# Side-chain changes in a minibinder against a Sporolactobacillus DUF4258 protein

The starting design is a helical minibinder of 86 residues, modelled against a DUF4258 domain-containing protein from Sporolactobacillus, or possibly one domain of it. Every structure and binding outcome here comes from prediction, and none has been measured.

Target sequence: MCNFNKDDFVEFMQQGFGIIIDRSLVGEESIILYKDELDDKLISKQQKSKLPDRIIVHIFSYNEKSEWLAGILCDENTNVPLVLICIKDGNQIVEKPISP

Starting design: NSNESEAERERRDLRRRKRKAKRRLKKLGADTSELNALIDRLNYEQFRAFHKKMFQAIMLERKKKSPEEIIEELKEAARELLAASQ

Computed backbone of the complex, before any changes:
Amino acid sequence: MCNFNKDDFVEFMQQGFGIIIDRSLVGEESIILYKDELDDKLISKQQKSKLPDRIIVHIFSYNEKSEWLAGILCDENTNVPLVLICIKDGNQIVEKPISP
Amino acid sequence: NSNESEAERERRDLRRRKRKAKRRLKKLGADTSELNALIDRLNYEQFRAFHKKMFQAIMLERKKKSPEEIIEELKEAARELLAASQ
């Protein structure tokens, strides 16, 4: 249960890229990772160093003309969102810290 | 709960993470039966290394490779990890 939900993803895509999202086609999933299981292509070393050892990543996906993935990296225990990453067609194009 | 050893907690955690990994791999849509068997053989540290490669492939390689290619590469990664521990 992440504070960042499908509606936030839709807004992120519209405000960030001007893309109108069909909410019914948005996929959601999560995975539990140790931070050293994150490849350097997914997140900078600077942001990775600030993460707790264990995280839960909430993944929102939208695949029409391009493959869009947004990953919300959260503290596993508190579910507090820490970093947003966005991957377009296999390339990381956004890395945004989410500060309290 | 409080009487559980660190080793028992580690084993329970490993089983949980393997189960979630197998569920995610199934969504690729190709046969994962052999890969799942290899995953089951990984110890804690081997699984962490494998999981890094798995997550990278899922997030970065799906437009570049077929599900079958991704599964074969992950099988080879698991085999290499298992071989290194002999």
């Amino acid at each position: 249960m992440c504070n960042f939900n499908k509606d936030d993803f839709v807004e992120f895509m519209q405000q960030g890229f001007g893309i109108i999202i069909d909410r019914s086609l948005v996929g959601e999933e999560s995975i539990i990772l140790y931070k050293d299981e994150l490849d350097d292509k997914l997140i900078s070393k600077q942001q990775k160093s600030k993460l707790p050892d264990r995280i839960i990543v909430h993944i929102f996906s939208y695949n029409e003309k391009s493959e869009w993935l947004a990953g919300i990296l959260c503290d596993e225990n508190t579910n507090v969102p820490l970093v947003l990453i966005c991957i377009k067609d296999g390339n990381q194009i956004v890395e945004k810290p989410i500060s309290p | 709960n409080s009487n559980e050893s660190e080793a028992e907690r580690e084993r329970r955690d490993l089983r949980r993470r393997k189960r979630k990994a197998k569920r995610r791999l199934k969504k690729l849509g190709a046969d994962t039966s052999e890969l799942n068997a290899l995953i089951d053989r990984l110890n804690y540290e081997q699984f962490r290394a494998f999981h890094k490669k798995m997550f990278q492939a899922i997030m970065l390689e799906r437009k570049k490779k077929s599900p079958e290619e991704i599964i074969e590469e992950l099988k080879e990664a698991a085999r290499e990890l298992l071989a290194a521990s002999q």

The binder meets the target with helices 1 and 3. Helix 1 is largely charged, forming salt bridges from Asp13 to target Arg54, Arg16 to target Glu76, Arg17 to target Glu37, and Arg24 and Lys27 to target Glu29. On helix 3, Tyr44, Arg48 and His51 gather around target Tyr34, Asp36 and Glu37. Further along, Phe55, Met59 and Leu60 cover a hydrophobic patch that includes target Ile31, Leu33, Leu42 and Ile59, while Arg62 and Lys63 reach target Glu67.

Below, target residues are always labelled as such, and all others belong to the binder. The starting design is the first running best.

## 1. Lys63Ala

Lys63Ala, on helix 3, is predicted to weaken binding. Lysine lies against target Glu67 and Asp89. Alanine still touches them and gains a backbone hydrogen bond to target Glu67. Losing a positive charge beside these acids may outweigh that bond in this setting, and the mutant is set aside.

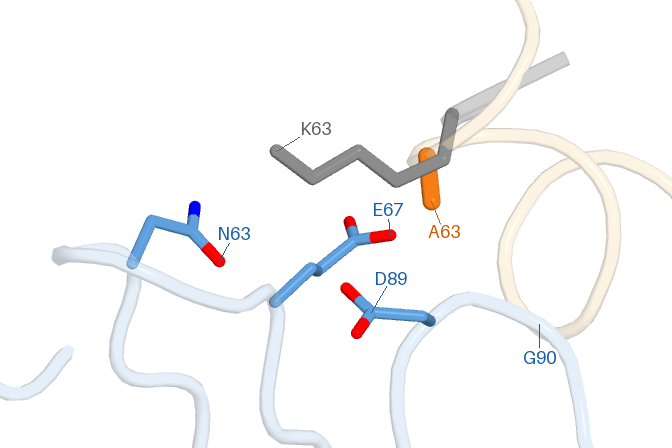
Lys63Ala near target Glu67 and Asp89, with the old side chain gray, the new one orange and target residues blue. In every panel, a dashed line is a polar contact in that particular model; a bond that most other predictions lack is treated as absent in the text.

## 2. Arg17Tyr + Arg24His + Met59Phe

Arg17Tyr + Arg24His + Met59Phe is far less likely to bind, by the model, and yields no reliable placement. The arginines had formed salt bridges with target Glu37 and Glu29, and flexible Met59 had fitted among target Leu42, Ile59 and Leu69. Lost charge or a rigid ring in that patch could be responsible, but the effects cannot be separated.

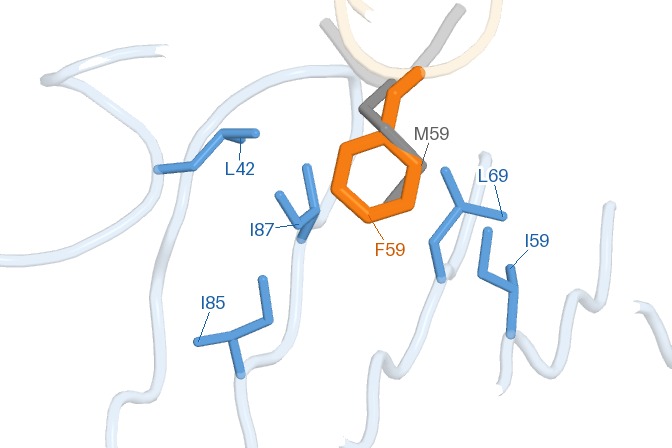
Met59Phe with target Leu42, Ile59 and Leu69.

## 3. Arg16Phe + Lys52His + Ile58Met

Arg16Phe + Lys52His + Ile58Met underperforms in silico by a wide margin. Phe16 gives up the salt bridge to target Glu76 and rests against target Ile32, which Lys20 no longer touches. His52 keeps contact with target Glu37 and adds target Asp39, while position 58 still only grazes target Leu69. Removing positive charge from an acidic surface plausibly contributes.

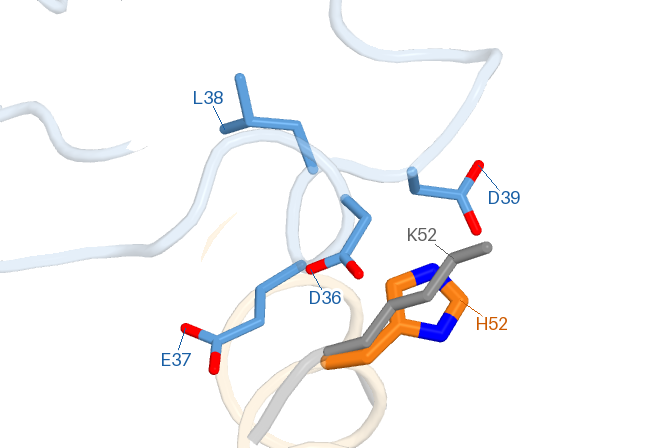
Lys52His beside target Glu37 and Asp39.

## 4. Arg62Ser + Lys63Ala + Leu81Ile

Arg62Ser + Lys63Ala + Leu81Ile is predicted to bind better and becomes the running best. Ser62 replaces the salt bridge to target Glu67 with a hydrogen bond, and Ala63 again bonds to that glutamate through the backbone. Position 81, on helix 4, has no lasting target contact. Elsewhere, Arg17 gains a hydrogen bond to the backbone of target Ile32 and Lys20 one to target Ser30, although His51 loses touch with target Ile31.

Since Lys63Ala alone was unfavorable, the gain depends on one or both of its companions. Perhaps short side chains at 62 and 63 together let the helix settle more closely.

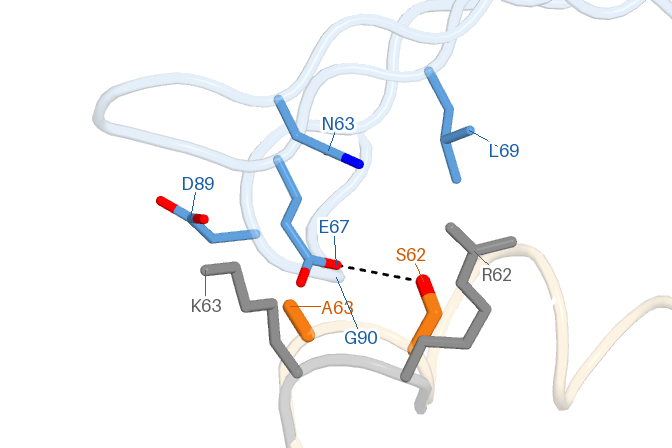
Arg62Ser and Lys63Ala with target Glu67, Leu69 and Asp89.

## 5. Ala63Val

For Ala63Val, the predicted effect is negative. Valine remains against target Glu67 and Asp89, but the backbone hydrogen bond disappears. Contact with target Ile31 also shifts from Arg24 to His51. A β-branched side chain, less suited to a helix than alanine, may disturb the local fit, so Ala63 stays.

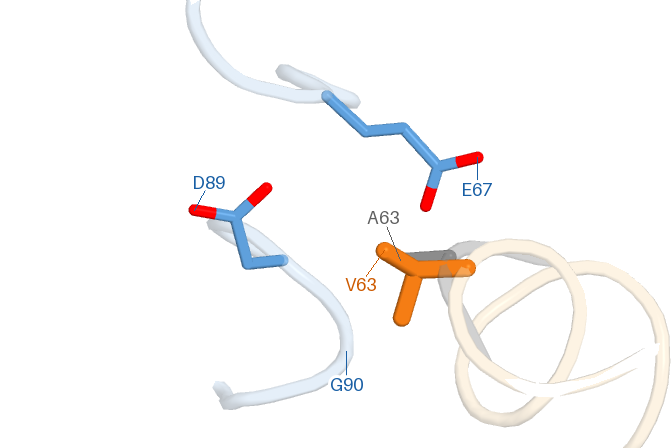
Ala63Val next to target Glu67, Asp89 and Gly90.

## 6. Arg17Met + Arg48Asn + Lys64Arg

Arg17Met + Arg48Asn + Lys64Arg is predicted to bind far worse, and the model cannot position it with confidence. Arg17 and Arg48 had both touched target Tyr34 and paired with target Glu37, with Arg48 also bridging to target Asp36. Neutral replacements cannot form these ion pairs, a likelier cause than the conservative change at 64, beside target Gly90.

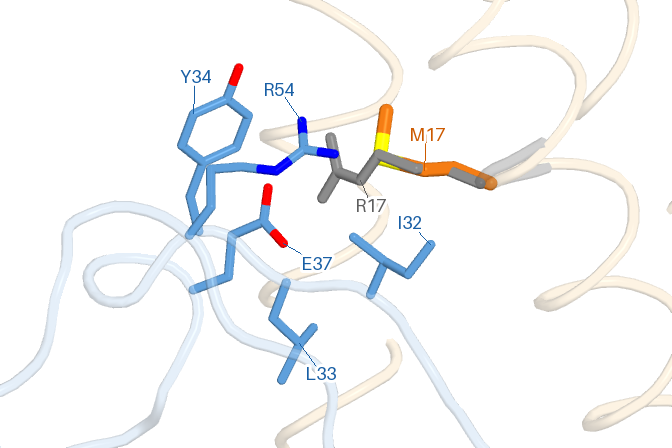
Arg17Met laid onto the earlier design's pose, with target Ile32, Tyr34 and Glu37.

## 7. Arg16Leu + Tyr44Phe + His51Tyr

The mutant Arg16Leu + Tyr44Phe + His51Tyr underperforms in silico. Leu16 loses the salt bridge to target Glu76 and finds no stable partner. Phe44, lacking a hydroxyl, stays against target Tyr34 but loses the hydrogen bonds to it and to target Arg54. Tyr51 reaches target Ile31 but no longer hydrogen-bonds to target Glu37. Each mutation removes a polar interaction, so any could contribute.

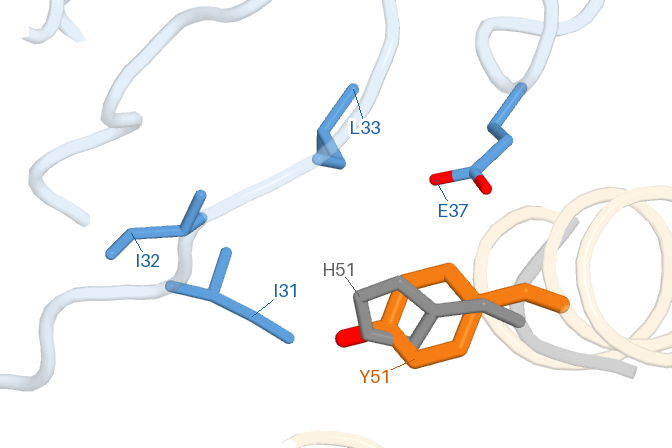
His51Tyr among target Ile31, Leu33 and Glu37.

## 8. Arg24Leu

Arg24Leu, on helix 1, is predicted to strengthen binding and is carried into the running best. Arginine had touched target Ile31 and formed a salt bridge with target Glu29. Leucine stays against that glutamate and reaches target Ile59, which Met59 now leaves, while His51 regains target Ile31. Leucine probably suits the rim of the hydrophobic patch, and the lost charge may cost little because Lys27 still pairs with target Glu29.

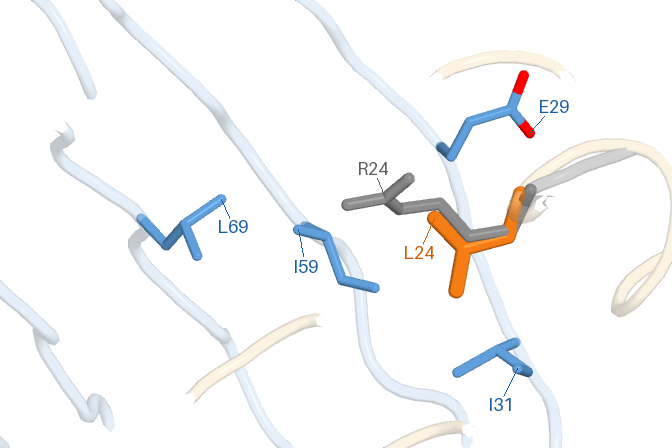
Arg24Leu with target Glu29, Ile31 and Ile59.

## 9. Glu73Asp

Glu73Asp leaves predicted binding essentially unchanged. Neither acid makes sustained contact with the target from this site on helix 4, so the shorter side chain has little to alter. Glu73 is retained.

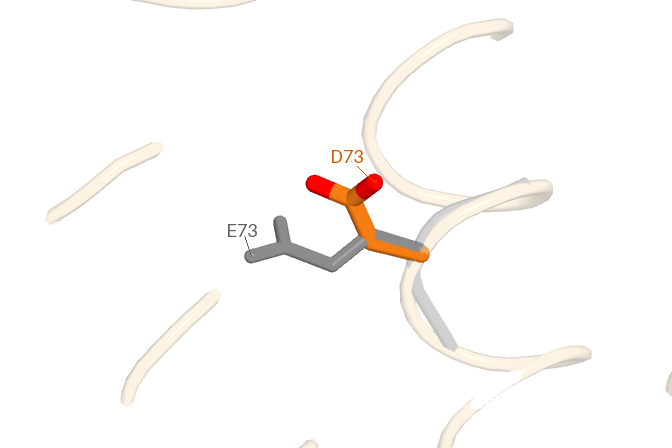
Glu73Asp, with no target residue close enough to be drawn.

## 10. Glu61Asp

With Glu61Asp, the predicted effect is neutral, and the mutation is not adopted. Although position 61 lies on helix 3 between interface residues, neither side chain engages the target, and the charge is preserved.

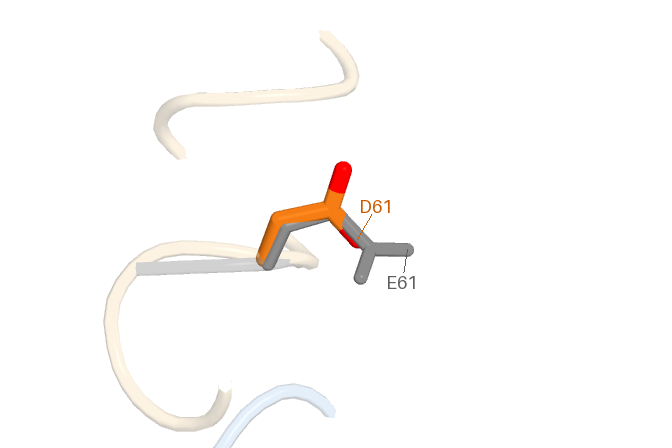
Glu61Asp, with no target residue within drawing range.

## 11. Lys20Ala + Glu45Ala + Gln56Ala

Lys20Ala + Glu45Ala + Gln56Ala performs about as well as the running best in silico and is not kept. Ala20 loses the hydrogen bond to target Ser30 and the contact with target Ile32. Ala56 still touches target Asp39, and position 45 remains out of contact. These side chains seem dispensable, unless opposing effects cancel.

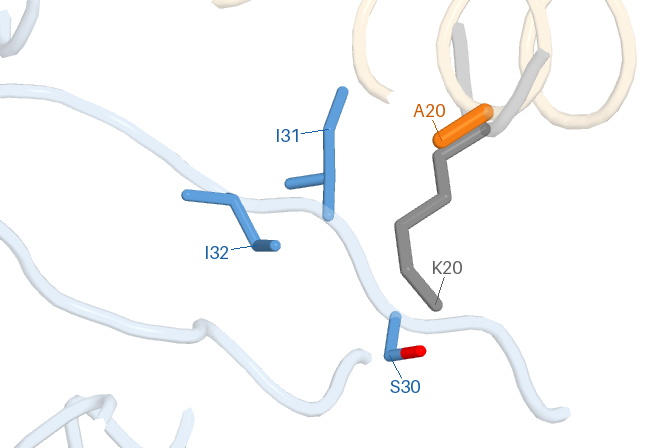
Lys20Ala beside target Ser30, Ile31 and Ile32.

## 12. Ser2Pro

Ser2Pro is about equally likely to bind, by the model. Proline restricts the backbone, but this N-terminal loop position has no persistent target contact before or after. Serine stays.

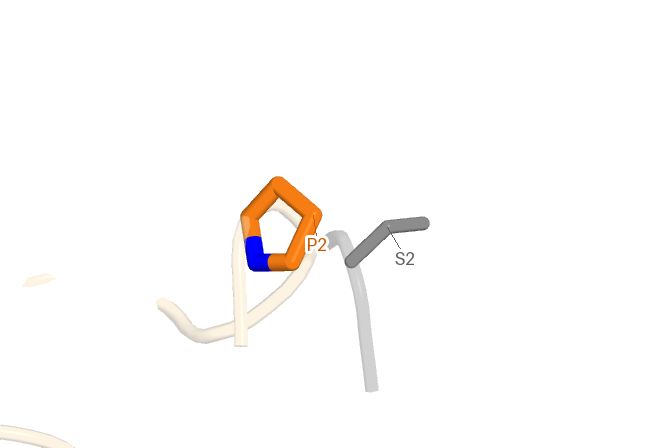
Ser2Pro, with no target residue near enough to show.

## 13. Lys27Arg + Tyr44Phe + Phe55Trp

For Lys27Arg + Tyr44Phe + Phe55Trp, the predicted effect is strongly negative. Arg27 preserves the salt bridge to target Glu29, whereas Phe44 loses the hydrogen bond to target Tyr34. Trp55 keeps the hydrophobic neighbors of phenylalanine and adds target Val57, but Leu60 loses target Ile87. The larger ring may crowd the patch, though the contacts alone do not explain so large a decline.

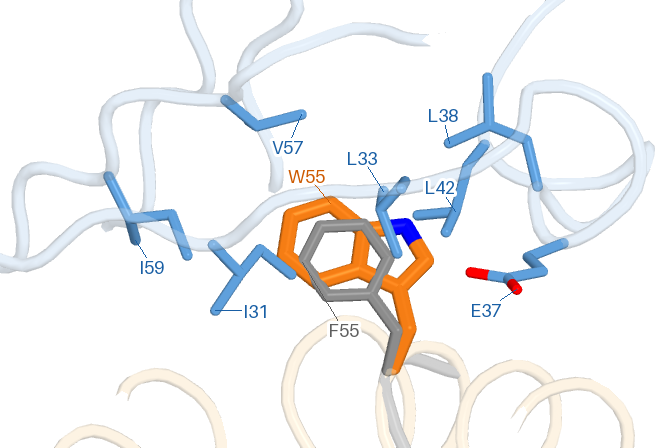
Phe55Trp among target Ile31, Leu33, Leu38, Leu42, Val57 and Ile59.

## 14. Arg48Glu + Lys52Arg + Ala63Met

Arg48Glu + Lys52Arg + Ala63Met is predicted to weaken binding greatly, leaving no dependable docked structure. Glu48 puts a negative charge where arginine had paired with target Asp36 and Glu37, making repulsion a reasonable suspect. Arg52 conserves the charge near target Glu37, while Met63 adds bulk where alanine sat against target Glu67 and Asp89. None is tested alone.

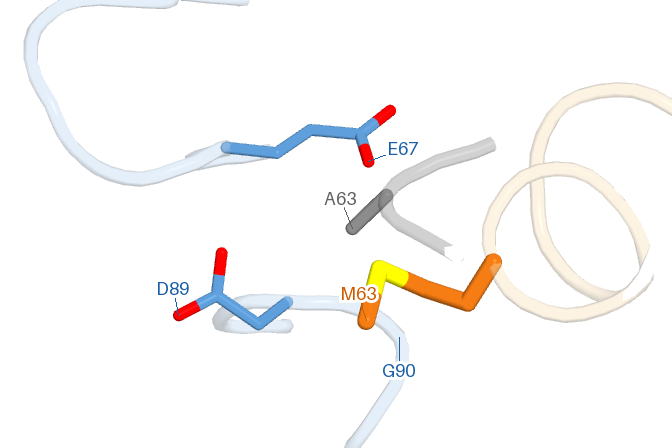
Ala63Met near target Glu67, Asp89 and Gly90.

## 15. Leu60Tyr

Leu60Tyr, on helix 3, is predicted to bind worse. Leucine nestles against target Lys41, Leu42 and Ile87. Tyrosine gains hydrogen bonds to target Gln92 and the backbone of target Lys41 and Leu42, but leaves target Ile87, which Met59 now touches. The new bonds may not repay the cost of displacing water and the lost aliphatic fit, and Leu60 is kept.

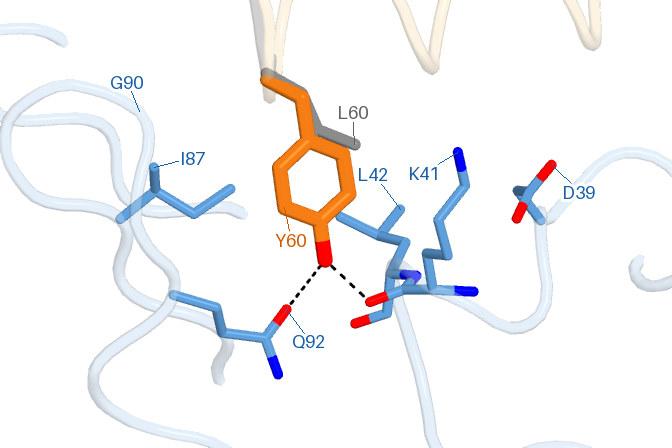
Leu60Tyr with target Lys41, Leu42, Ile87 and Gln92.

## 16. Arg9Ala

Arg9Ala makes no appreciable difference to predicted binding and is not taken forward. Neither residue engages the target from this early position in helix 1, which suggests that positive charge counts mainly where it has a partner.

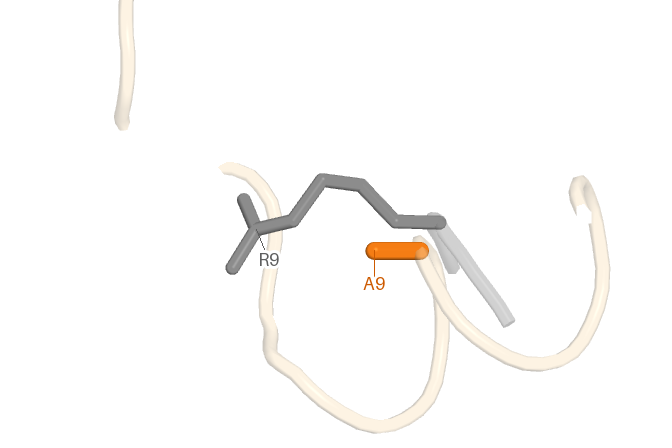
Arg9Ala, with no target residue close enough to appear.

## 17. Phe55Leu + Ile58Ala + Ser62Ala

Phe55Leu + Ile58Ala + Ser62Ala is much less likely to bind, by the model, and no trustworthy arrangement emerges. Phe55 had spanned target Ile31, Leu33, Leu38, Leu42 and Ile59, Ile58 had brushed target Leu69, and Ser62 had hydrogen-bonded to target Glu67. The smaller replacements may underfill the patch while also removing that bond, but their shares are unknown.

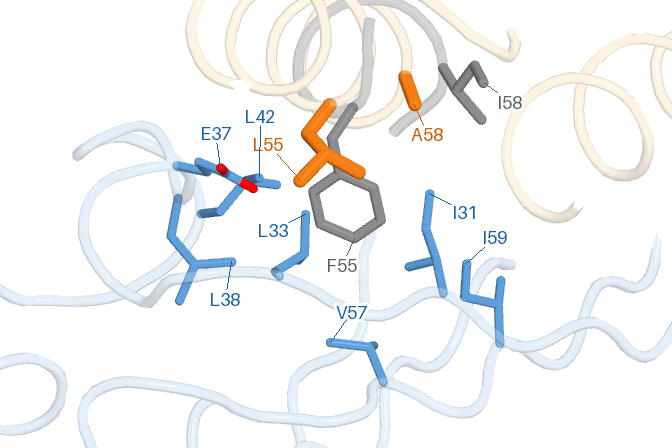
Phe55Leu and Ile58Ala laid onto the earlier design's pose, with target Ile31, Leu33, Leu42 and Ile59.

## What the predictions favor

The overall best is mutant 8, which carries Arg24Leu + Arg62Ser + Lys63Ala + Leu81Ile. It is predicted to bind far better than the starting design, with a confidently modelled interface.

Final design: NSNESEAERERRDLRRRKRKAKRLLKKLGADTSELNALIDRLNYEQFRAFHKKMFQAIMLESAKKSPEEIIEELKEAAREILAASQ

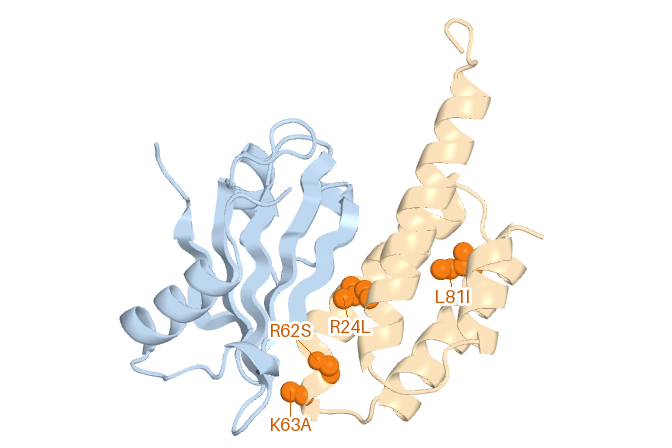
The final complex, with the target pale blue, the binder pale orange and side chains that differ from the start as orange spheres.

The predictions favor a well-fitted hydrophobic center made of Phe55, Met59 and Leu60, with leucine at 24 extending it toward target Ile59. Around it they favor arginines at 16, 17 and 48, facing target Glu76, Glu37 and Asp36, and the hydrogen-bonding rings of Tyr44 and His51. Support for Leu24 and Leu60 comes from single mutations, whereas the other preferences are inferred from combinations.

Near target Glu67, the favored arrangement is small Ser62 with Ala63, obtained alongside Ile81. Positions 2, 9, 20, 45, 56, 61 and 73 tolerate the changes tried.

The model argues against alanine at 63 as a lone change to the starting design, valine at 63 and tyrosine at 60. More tentatively, it argues against resizing Phe55, placing a ring at 59, or removing or reversing the positive charges that face target Asp36 and Glu37.